A binder for this site has to solve two chemical problems at once: covering a knobbly patch of proline and tryptophan rings, and accommodating the charged side chains and backbone groups around it. The site belongs to an Lrp/AsnC family transcriptional regulator from Thermoprotei, and the binder was a nanobody.

Target sequence: MEAVLLINCIPGKEDEISQKLRTLPWVKVVYLVYGTYDIVVVIDVPTRDDLRTLVTKHIRGINGILSTTTLLVYERYEGLSV

Starting nanobody: QVQLQESGGGLVQAGGSLRLSCAASGSGVSIRNAGWYRQAPGKLRELVAAISILGVAIYADSVKGRFTISRDNAKNTVYLQMNSLKAEDTAVYYCNASIYRGSSLNSYWGQGTQVTVSS

Modelled complex:
């Protein structure tokens, strides 16, 4: 199952946090972004329990993360013209 | 066809140790992420441990310090070393892995192996 994680962090910690995130199981990609959020993570896990464990026990515990918001993906469409 | 096969389950006394193996079969396969799961009678399946291709492991709180997940990429095999076993560890243990074959990445489940911890 796929999820998108929206992260706010302490300013200046974005690179450090992103390097830790990219080493974890089930993390597909880590985006550093401008705007309301600082980091966006795409996650693909076998089960909903794995998503909860990854986020609550292993992501939120990373020093410098201020908040996380989890968006469960219910449908995805690939672009046809890329 | 790509298949995952668990082995190493069985009956063991409390305080004992057991090592589970999960091997990927098929020509040209490469395990990426892998995890061990367990399901006891009357309970939901739960994550025990997972490991990334870089060897970074995560564990359920109930097994931290007692269980160790590891991998041997040359053998396309993932291990679960289970020490200081307790009756509450009795369950069917399942392996899940994401596996490359050629340019395709897919997720697979094993059939499960029974672990029974007796007093």
């Amino acid at each position: 199952m796929e999820a998108v994680l929206l992260i706010n962090c302490i300013p200046g910690k974005e690179d450090e946090i992103s390097q830790k995130l990219r080493t974890l199981p089930w993390v597909k990609v880590v985006y550093l972004v401008y705007g309301t959020y600082d980091i966006v993570v795409v996650i693909d896990v076998p089960t909903r329990d794995d998503l909860r464990t990854l986020v609550t026990k292993h992501i939120r515990g990373i020093n410098g993360i201020l908040s996380t918001t989890t968006l469960l993906v219910y449908e995805r469409y690939e672009g046809l013209s890329v | 066809q790509v298949q995952l096969q668990e082995s190493g389950g069985g009956l063991v006394q409390a305080g004992g140790s057991l090592r589970l193996s999960c091997a990927a079969s098929g020509s040209g396969v490469s395990i990426r992420n892998a995890g061990w799961y367990r399901q006891a009678p009357g309970k939901l399946r739960e994550l025990v441990a997972a490991i990334s291709i870089l060897g970074v492991a995560i564990y359920a709180d109930s097994v931290k310090g007692r269980f160790t997940i590891s991998r041997d990429n040359a053998k396309n095999t993932v291990y679960l070393q289970m020490n200081s076993l307790k009756a509450e560890d009795t369950a069917v243990y399942y392996c899940n892995a994401s596996i490359y074959r050629g340019s395709s990445l897919n997720s697979y489940w094993g059939q499960g192996t029974q672990v029974t911890v007796s007093s």

All structures, and every verdict on whether binding rose, fell or held steady, were computed rather than measured. Numbering runs sequentially along each chain, without an antibody scheme.

At the start, the binder's N33, A50 and I58 gathered around target P25 and W26, with its L47 also against W26. Binder Y37 and N96 met target P46, and binder D61 formed a salt bridge with target K57. Each variant was built on the best design so far, called the template.

The first variant, S52K+V56P, altered the binder's CDR2 loop. S52 had hydrogen-bonded to the backbone of target T23 and rested on P25, while binder V56 lay against T23. According to the prediction, the pair made the binder worse at holding the target. No reliable pose emerged. Lysine probably could not reproduce serine's short hydrogen bond, and proline may have strained the loop.

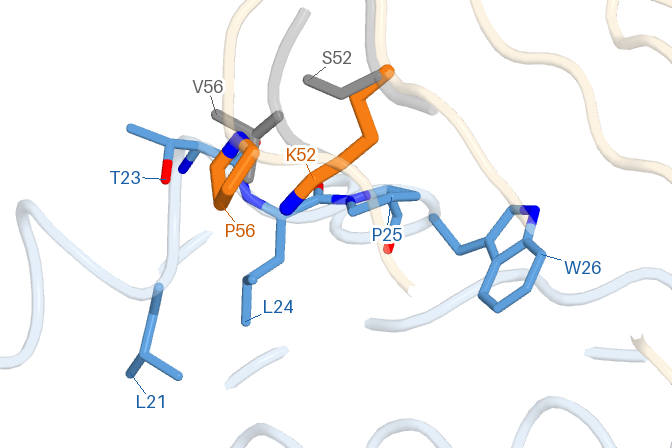
S52K+V56P laid onto the template's pose near target L21, T23, L24, P25 and W26, with old side chains gray, new ones orange and target residues blue. The close-ups each come from a single predicted structure, whose polar contacts are dashed; the description keeps to bonds found in a majority of the models.

L54F+V56L enlarged two binder residues that leaned on target T23. Compared with the template, its predicted binding was judged worse. The complex could not be placed with confidence, so crowding around the threonine was only a possible explanation.

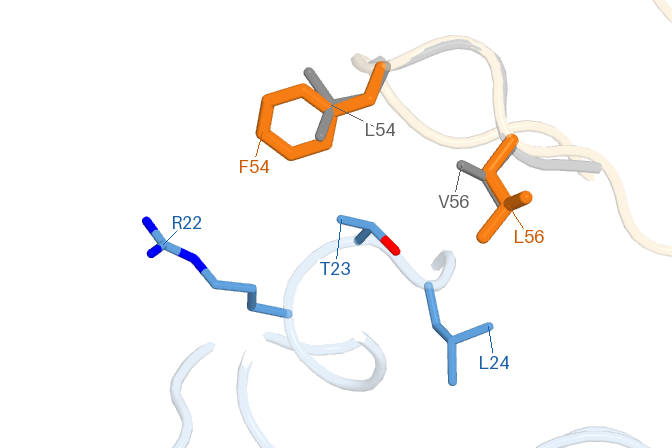
L54F+V56L beside target R22, T23 and L24.

A57T changed a CDR2 alanine that had no consistent contact with the target. Per the model, binding moved downward. The pose was uncertain, and the contacts offered no explanation.

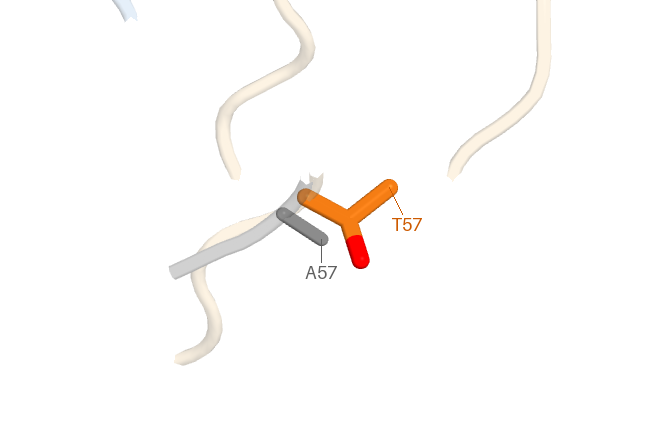
A57T, with no target residue near enough to draw.

S52D+N96L replaced both the serine bonded to target T23 and the CDR3 asparagine resting on target P46. The prediction was a weaker hold, without a dependable pose. Aspartate normally cannot donate a hydrogen bond and is costly to bury, although the leucine could also have been responsible.

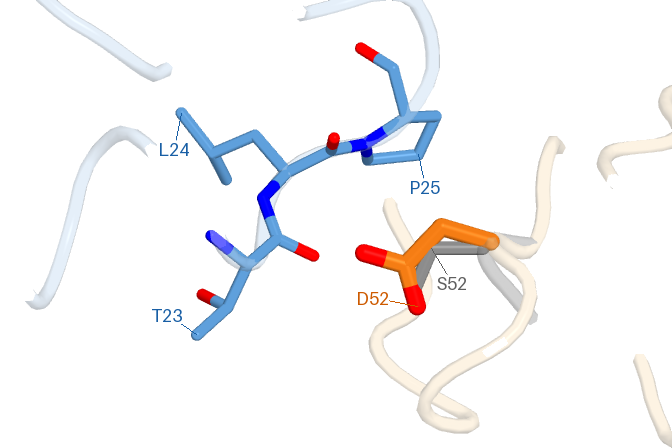
S52D laid onto the template's pose beside target T23, L24 and P25.

S52I+Y59N exchanged the same serine along with a tyrosine that only grazed target H58. Its modelled binding was judged worse than the template's, and its placement was unresolved. Isoleucine has no hydroxyl to offer the target backbone, but its effect could not be separated from the loss of the tyrosine.

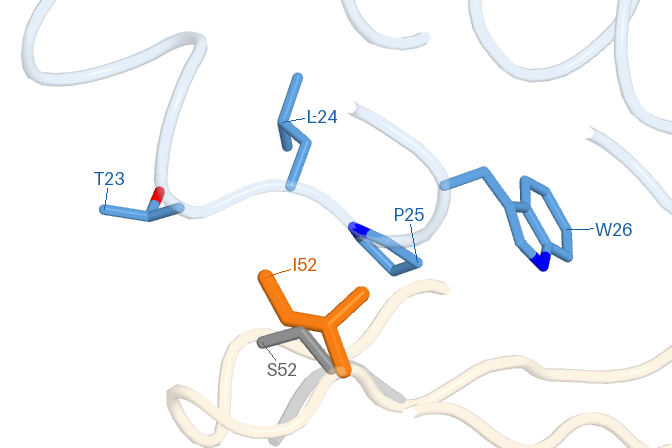
S52I laid onto the template's pose near target T23, L24, P25 and W26.

I51F put an aromatic ring where the binder's isoleucine had just brushed target P25. Computed binding fell, and no trustworthy pose was found. This position usually points into a nanobody's core, so the ring may have disturbed the support for CDR2.

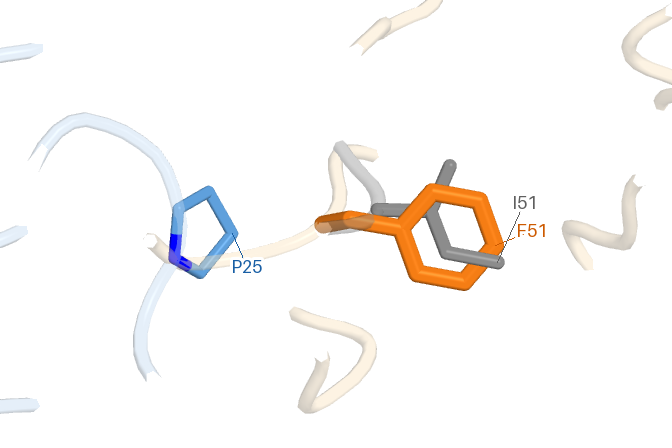
I51F laid onto the template's pose next to target P25.

A50K+I51V trimmed that isoleucine and replaced the alanine lying against target P25 and W26. According to the prediction, the binder became worse at holding the target, leaving the starting design as the template. The new contacts were uncertain, but a long, charged lysine seemed a poor match for two largely nonpolar rings.

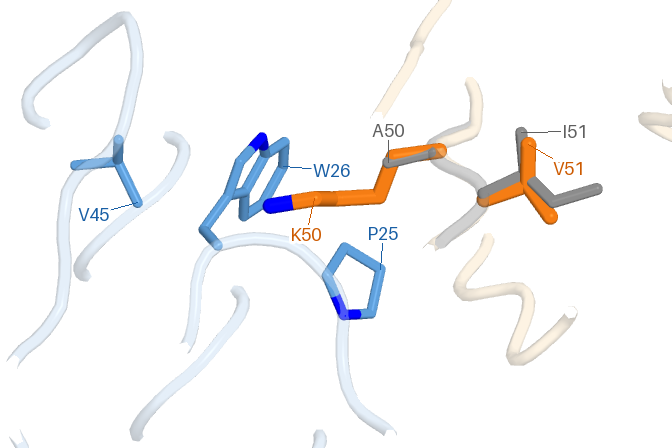
A50K+I51V laid onto the template's pose near target P25, W26 and V45.

L54Y+S98M changed the leucine on target T23 and a CDR3 serine with no lasting target contact. Against the template, its predicted binding was judged far better, and both substitutions were carried forward. Y54 still lay on T23, while M98 reached target D44, V45 and P46, and binder L105 gained a contact with target K28. Flexible, nonpolar methionine plausibly covered a surface that serine was too short to reach, though the tyrosine may have contributed too.

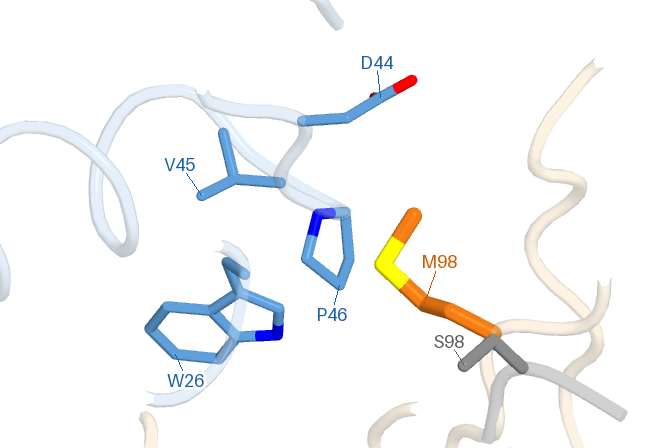
S98M beside target W26, D44, V45 and P46.

S52P, made on this new template, swapped out the serine that met target T23 and P25. Per the model, binding moved sharply downward, with no convincing pose. Proline removes the hydroxyl and restricts the backbone, and either change could have spoiled the fit of CDR2.

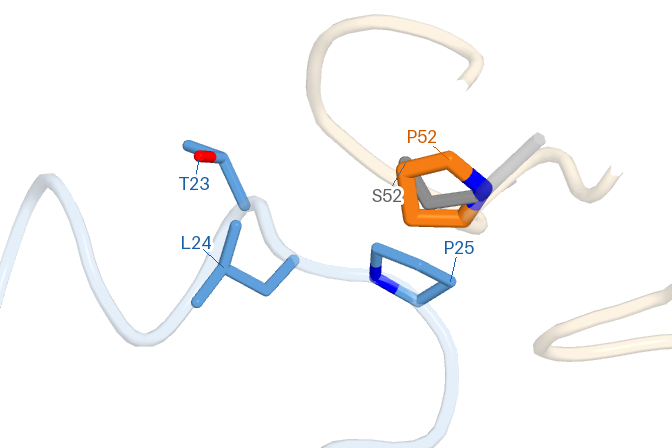
S52P near target T23, L24 and P25.

S107W placed a large ring system at a CDR3 position that had skimmed target P46. The prediction made this binder worse at holding the target. W107 touched target W26, D44, V45 and P46 and hydrogen-bonded to D44. However, binder M98 lost V45 and P46, and binder L105 lost target K28. The tryptophan apparently competed for a surface that was already well covered.

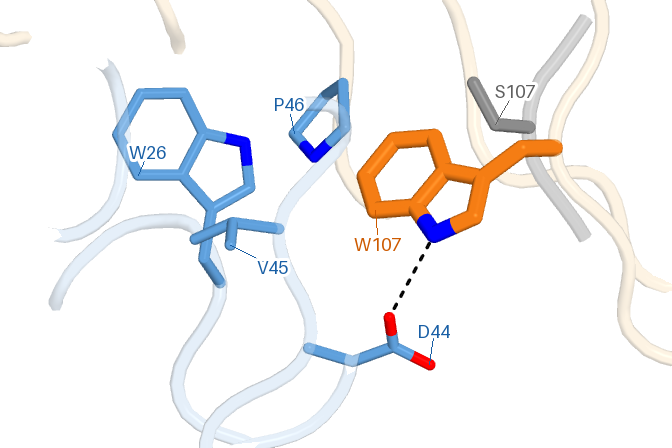
S107W with target W26, D44, V45 and P46.

S104R lengthened another CDR3 serine, one without a regular partner on the target. Its computed binding was judged better, and it became the template. R104 sat near target R76, a pairing of like charges that would ordinarily be unfavorable, while binder S103 gained a hydrogen bond to target E78. That bond, perhaps helped by the added positive charge near the glutamate, may have outweighed the repulsion.

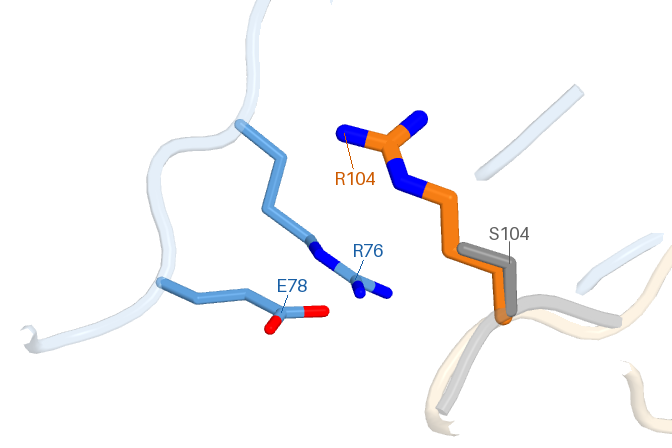
S104R near target R76 and E78.

N33P altered CDR1, where the asparagine touched target P25 and W26 and, in this template, hydrogen-bonded to the W26 backbone. Modelled binding moved upward, and the substitution was kept. P33 retained only the packing against W26, and binder Y54 lost its contact with target T23. The contacts alone did not explain the gain. Proline may have stiffened the loop, or been easier to bury beside tryptophan than a polar amide.

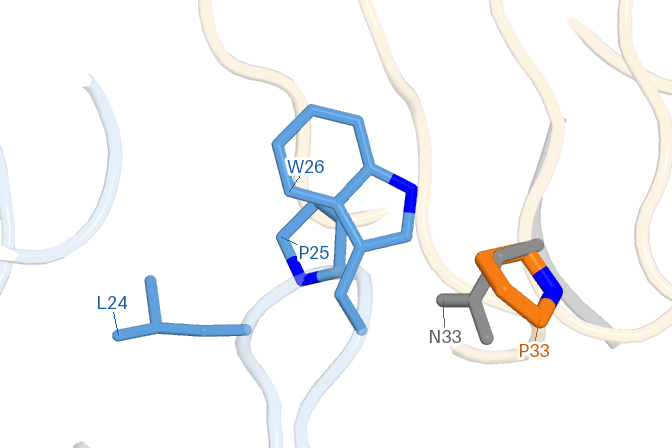
N33P beside target L24, P25 and W26.

M98S+R104S restored two original serines. M98 had covered target D44, V45 and P46, and R104 by now hydrogen-bonded to the backbone of target R76. According to the prediction, the binder became far worse at holding the target. Neither serine kept a stable contact, and binder L105 came away from target K28. This suggested that the reach of CDR3 mattered, without showing how much each position supplied.

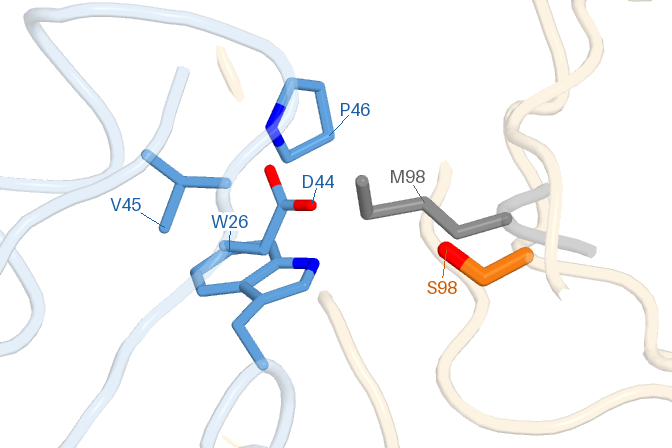
M98S near target W26, D44, V45 and P46.

S52I was then tried alone, replacing the serine on target P25 and the T23 backbone. Its predicted binding was judged far worse than the template's, and no reliable pose resulted. This time the loss belonged to position 52, probably because a branched hydrocarbon both needed more room and gave up the hydrogen bond.

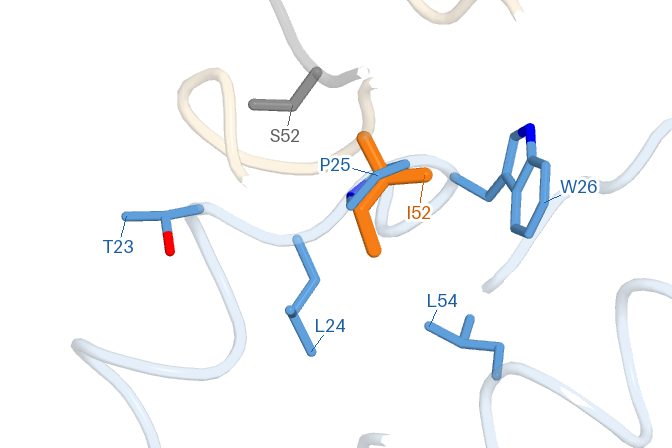
S52I laid onto the template's pose among target T23, L24, P25, W26 and L54.

R104N+S107D replaced the arginine bonded to the backbone of target R76 and the serine at the edge of target P46. Per the model, binding dropped steeply. N104 still hydrogen-bonded to R76, and binder Y37 regained contact with P46, but D107 found no steady partner. Removing the like-charge pairing was evidently not enough. The new aspartate may have been repelled by target D44, or the arginine's length and charge may have been missed.

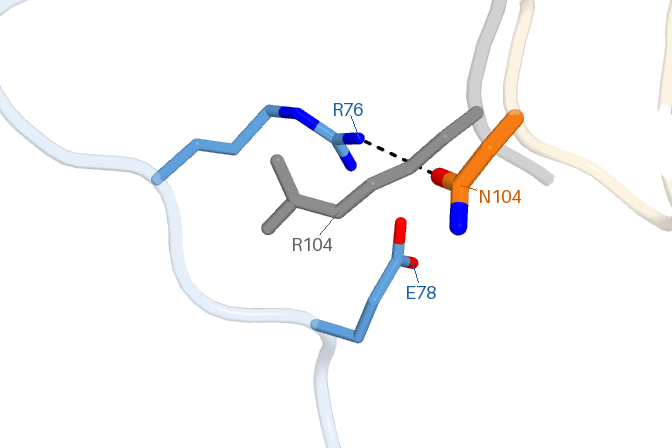
R104N beside target R76 and E78.

Y100M exchanged a CDR3 tyrosine that made only glancing contact with target K28. The prediction was a poorer hold on the target. M100 had no persistent contact, and although binder M98 picked up target W26, binder L105 lost K28 and binder R104 was no longer close to target R76. The tyrosine may therefore have helped to shape the loop for its neighbors.

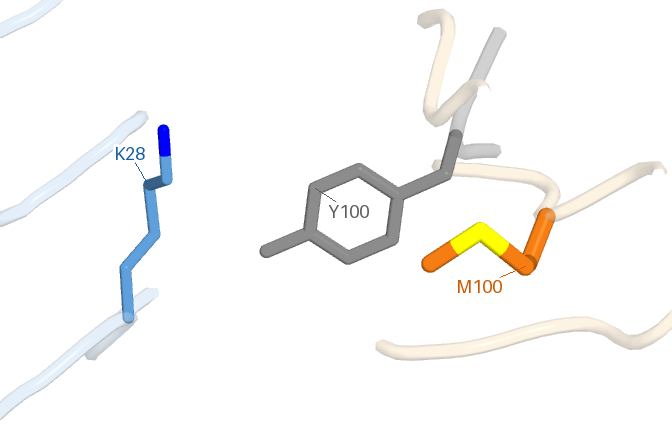
Y100M near target K28.

A50M extended the alanine seated on target P25 and W26. Set against the template, its modelled binding was judged far worse. Methionine touched the same two residues and gained no others. Since it is uncharged, size was the likely problem, a reading also consistent with the earlier variant carrying lysine here.

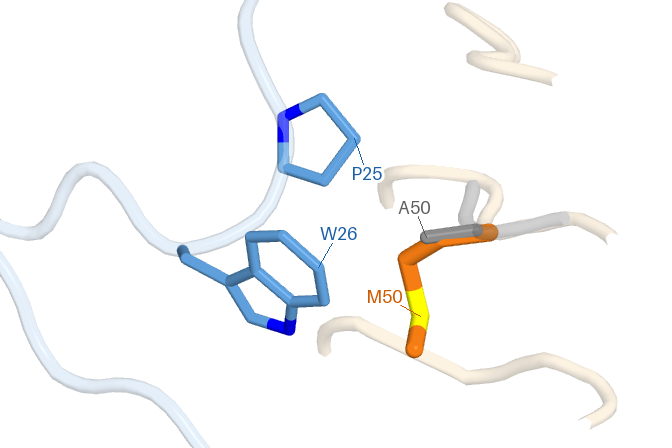
A50M against target P25 and W26.

R104S+S107E removed the arginine at target R76 and put glutamate where serine had brushed target P46. Computed binding moved far downward. S104 made no consistent contact and E107 hardly reached P46, while binder L105 lost target K28 and binder Y54 returned to target T23. As with R104N+S107D, the loop had become more negative near target D44 and E78, which may have hurt, but neither substitution was isolated.

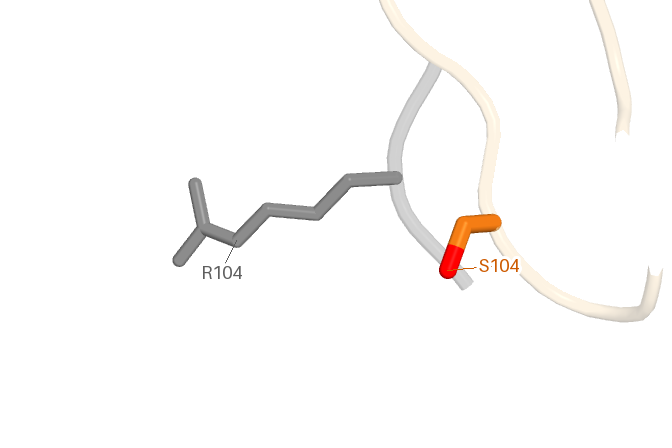
R104S, with the old binder laid onto the new pose and no target residue near enough to draw.

S52H offered a polar ring in place of the serine that touched target P25 and bonded to the T23 backbone. According to the prediction, it made the binder far worse at holding the target. H52 lay against target T23, L24 and P25, but the hydrogen bond was gone. Broader contact apparently could not replace a small, well-placed hydroxyl.

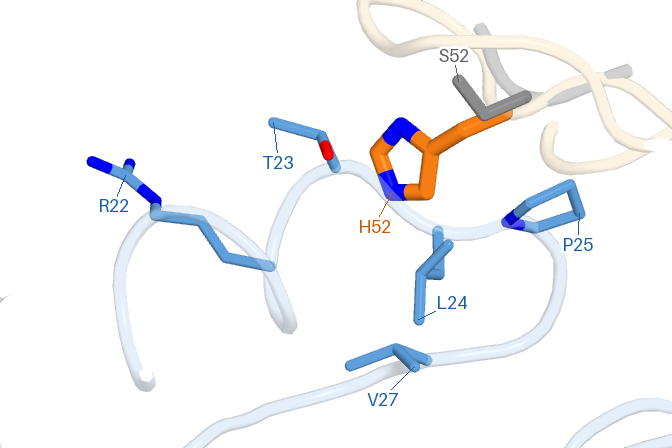
S52H among target R22, T23, L24, P25 and V27.

The best design overall was N33P+L54Y+S98M+S104R. It was predicted to bind far better than the starting nanobody, with a confidently modelled interface.

Final sequence: QVQLQESGGGLVQAGGSLRLSCAASGSGVSIRPAGWYRQAPGKLRELVAAISIYGVAIYADSVKGRFTISRDNAKNTVYLQMNSLKAEDTAVYYCNAMIYRGSRLNSYWGQGTQVTVSS

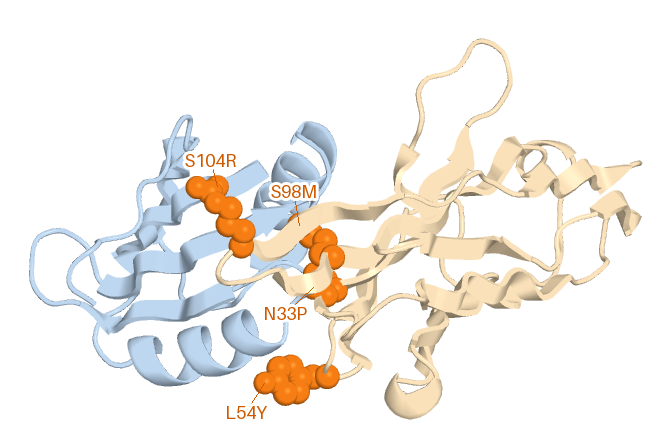
The whole final complex, with the target pale blue, the binder pale orange and side chains that differ from the start as orange spheres.

Taken together, the predictions favored a close, mostly nonpolar fit around target P25 and W26. The binder supplied it with a small A50, aliphatic L47 and I58, and a proline at 33. Beside these, they favored serine at binder position 52, hydrogen-bonded to the backbone of target T23, and every variant that replaced it fared worse. The binder's framework added polar links from Y37 to target D50 and from D61 to target K57, and set W109 against target P46 and T47, although these positions were never varied.

In CDR3, the favored designs had a long, nonpolar methionine at 98 across target D44, V45 and P46, and an arginine at 104 reaching the backbone of target R76. With them came contacts from binder S103 to target E78 and from binder L105 to target K28.

The predictions argued against bulk at binder positions 50 and 52, against a tryptophan at 107 that competed with M98, and against trading Y100 for methionine. They also disfavored an acidic residue at 107 combined with the loss of R104. Extra contact was no guarantee of better predicted binding when it came at the expense of a backbone hydrogen bond or a neighbor's packing.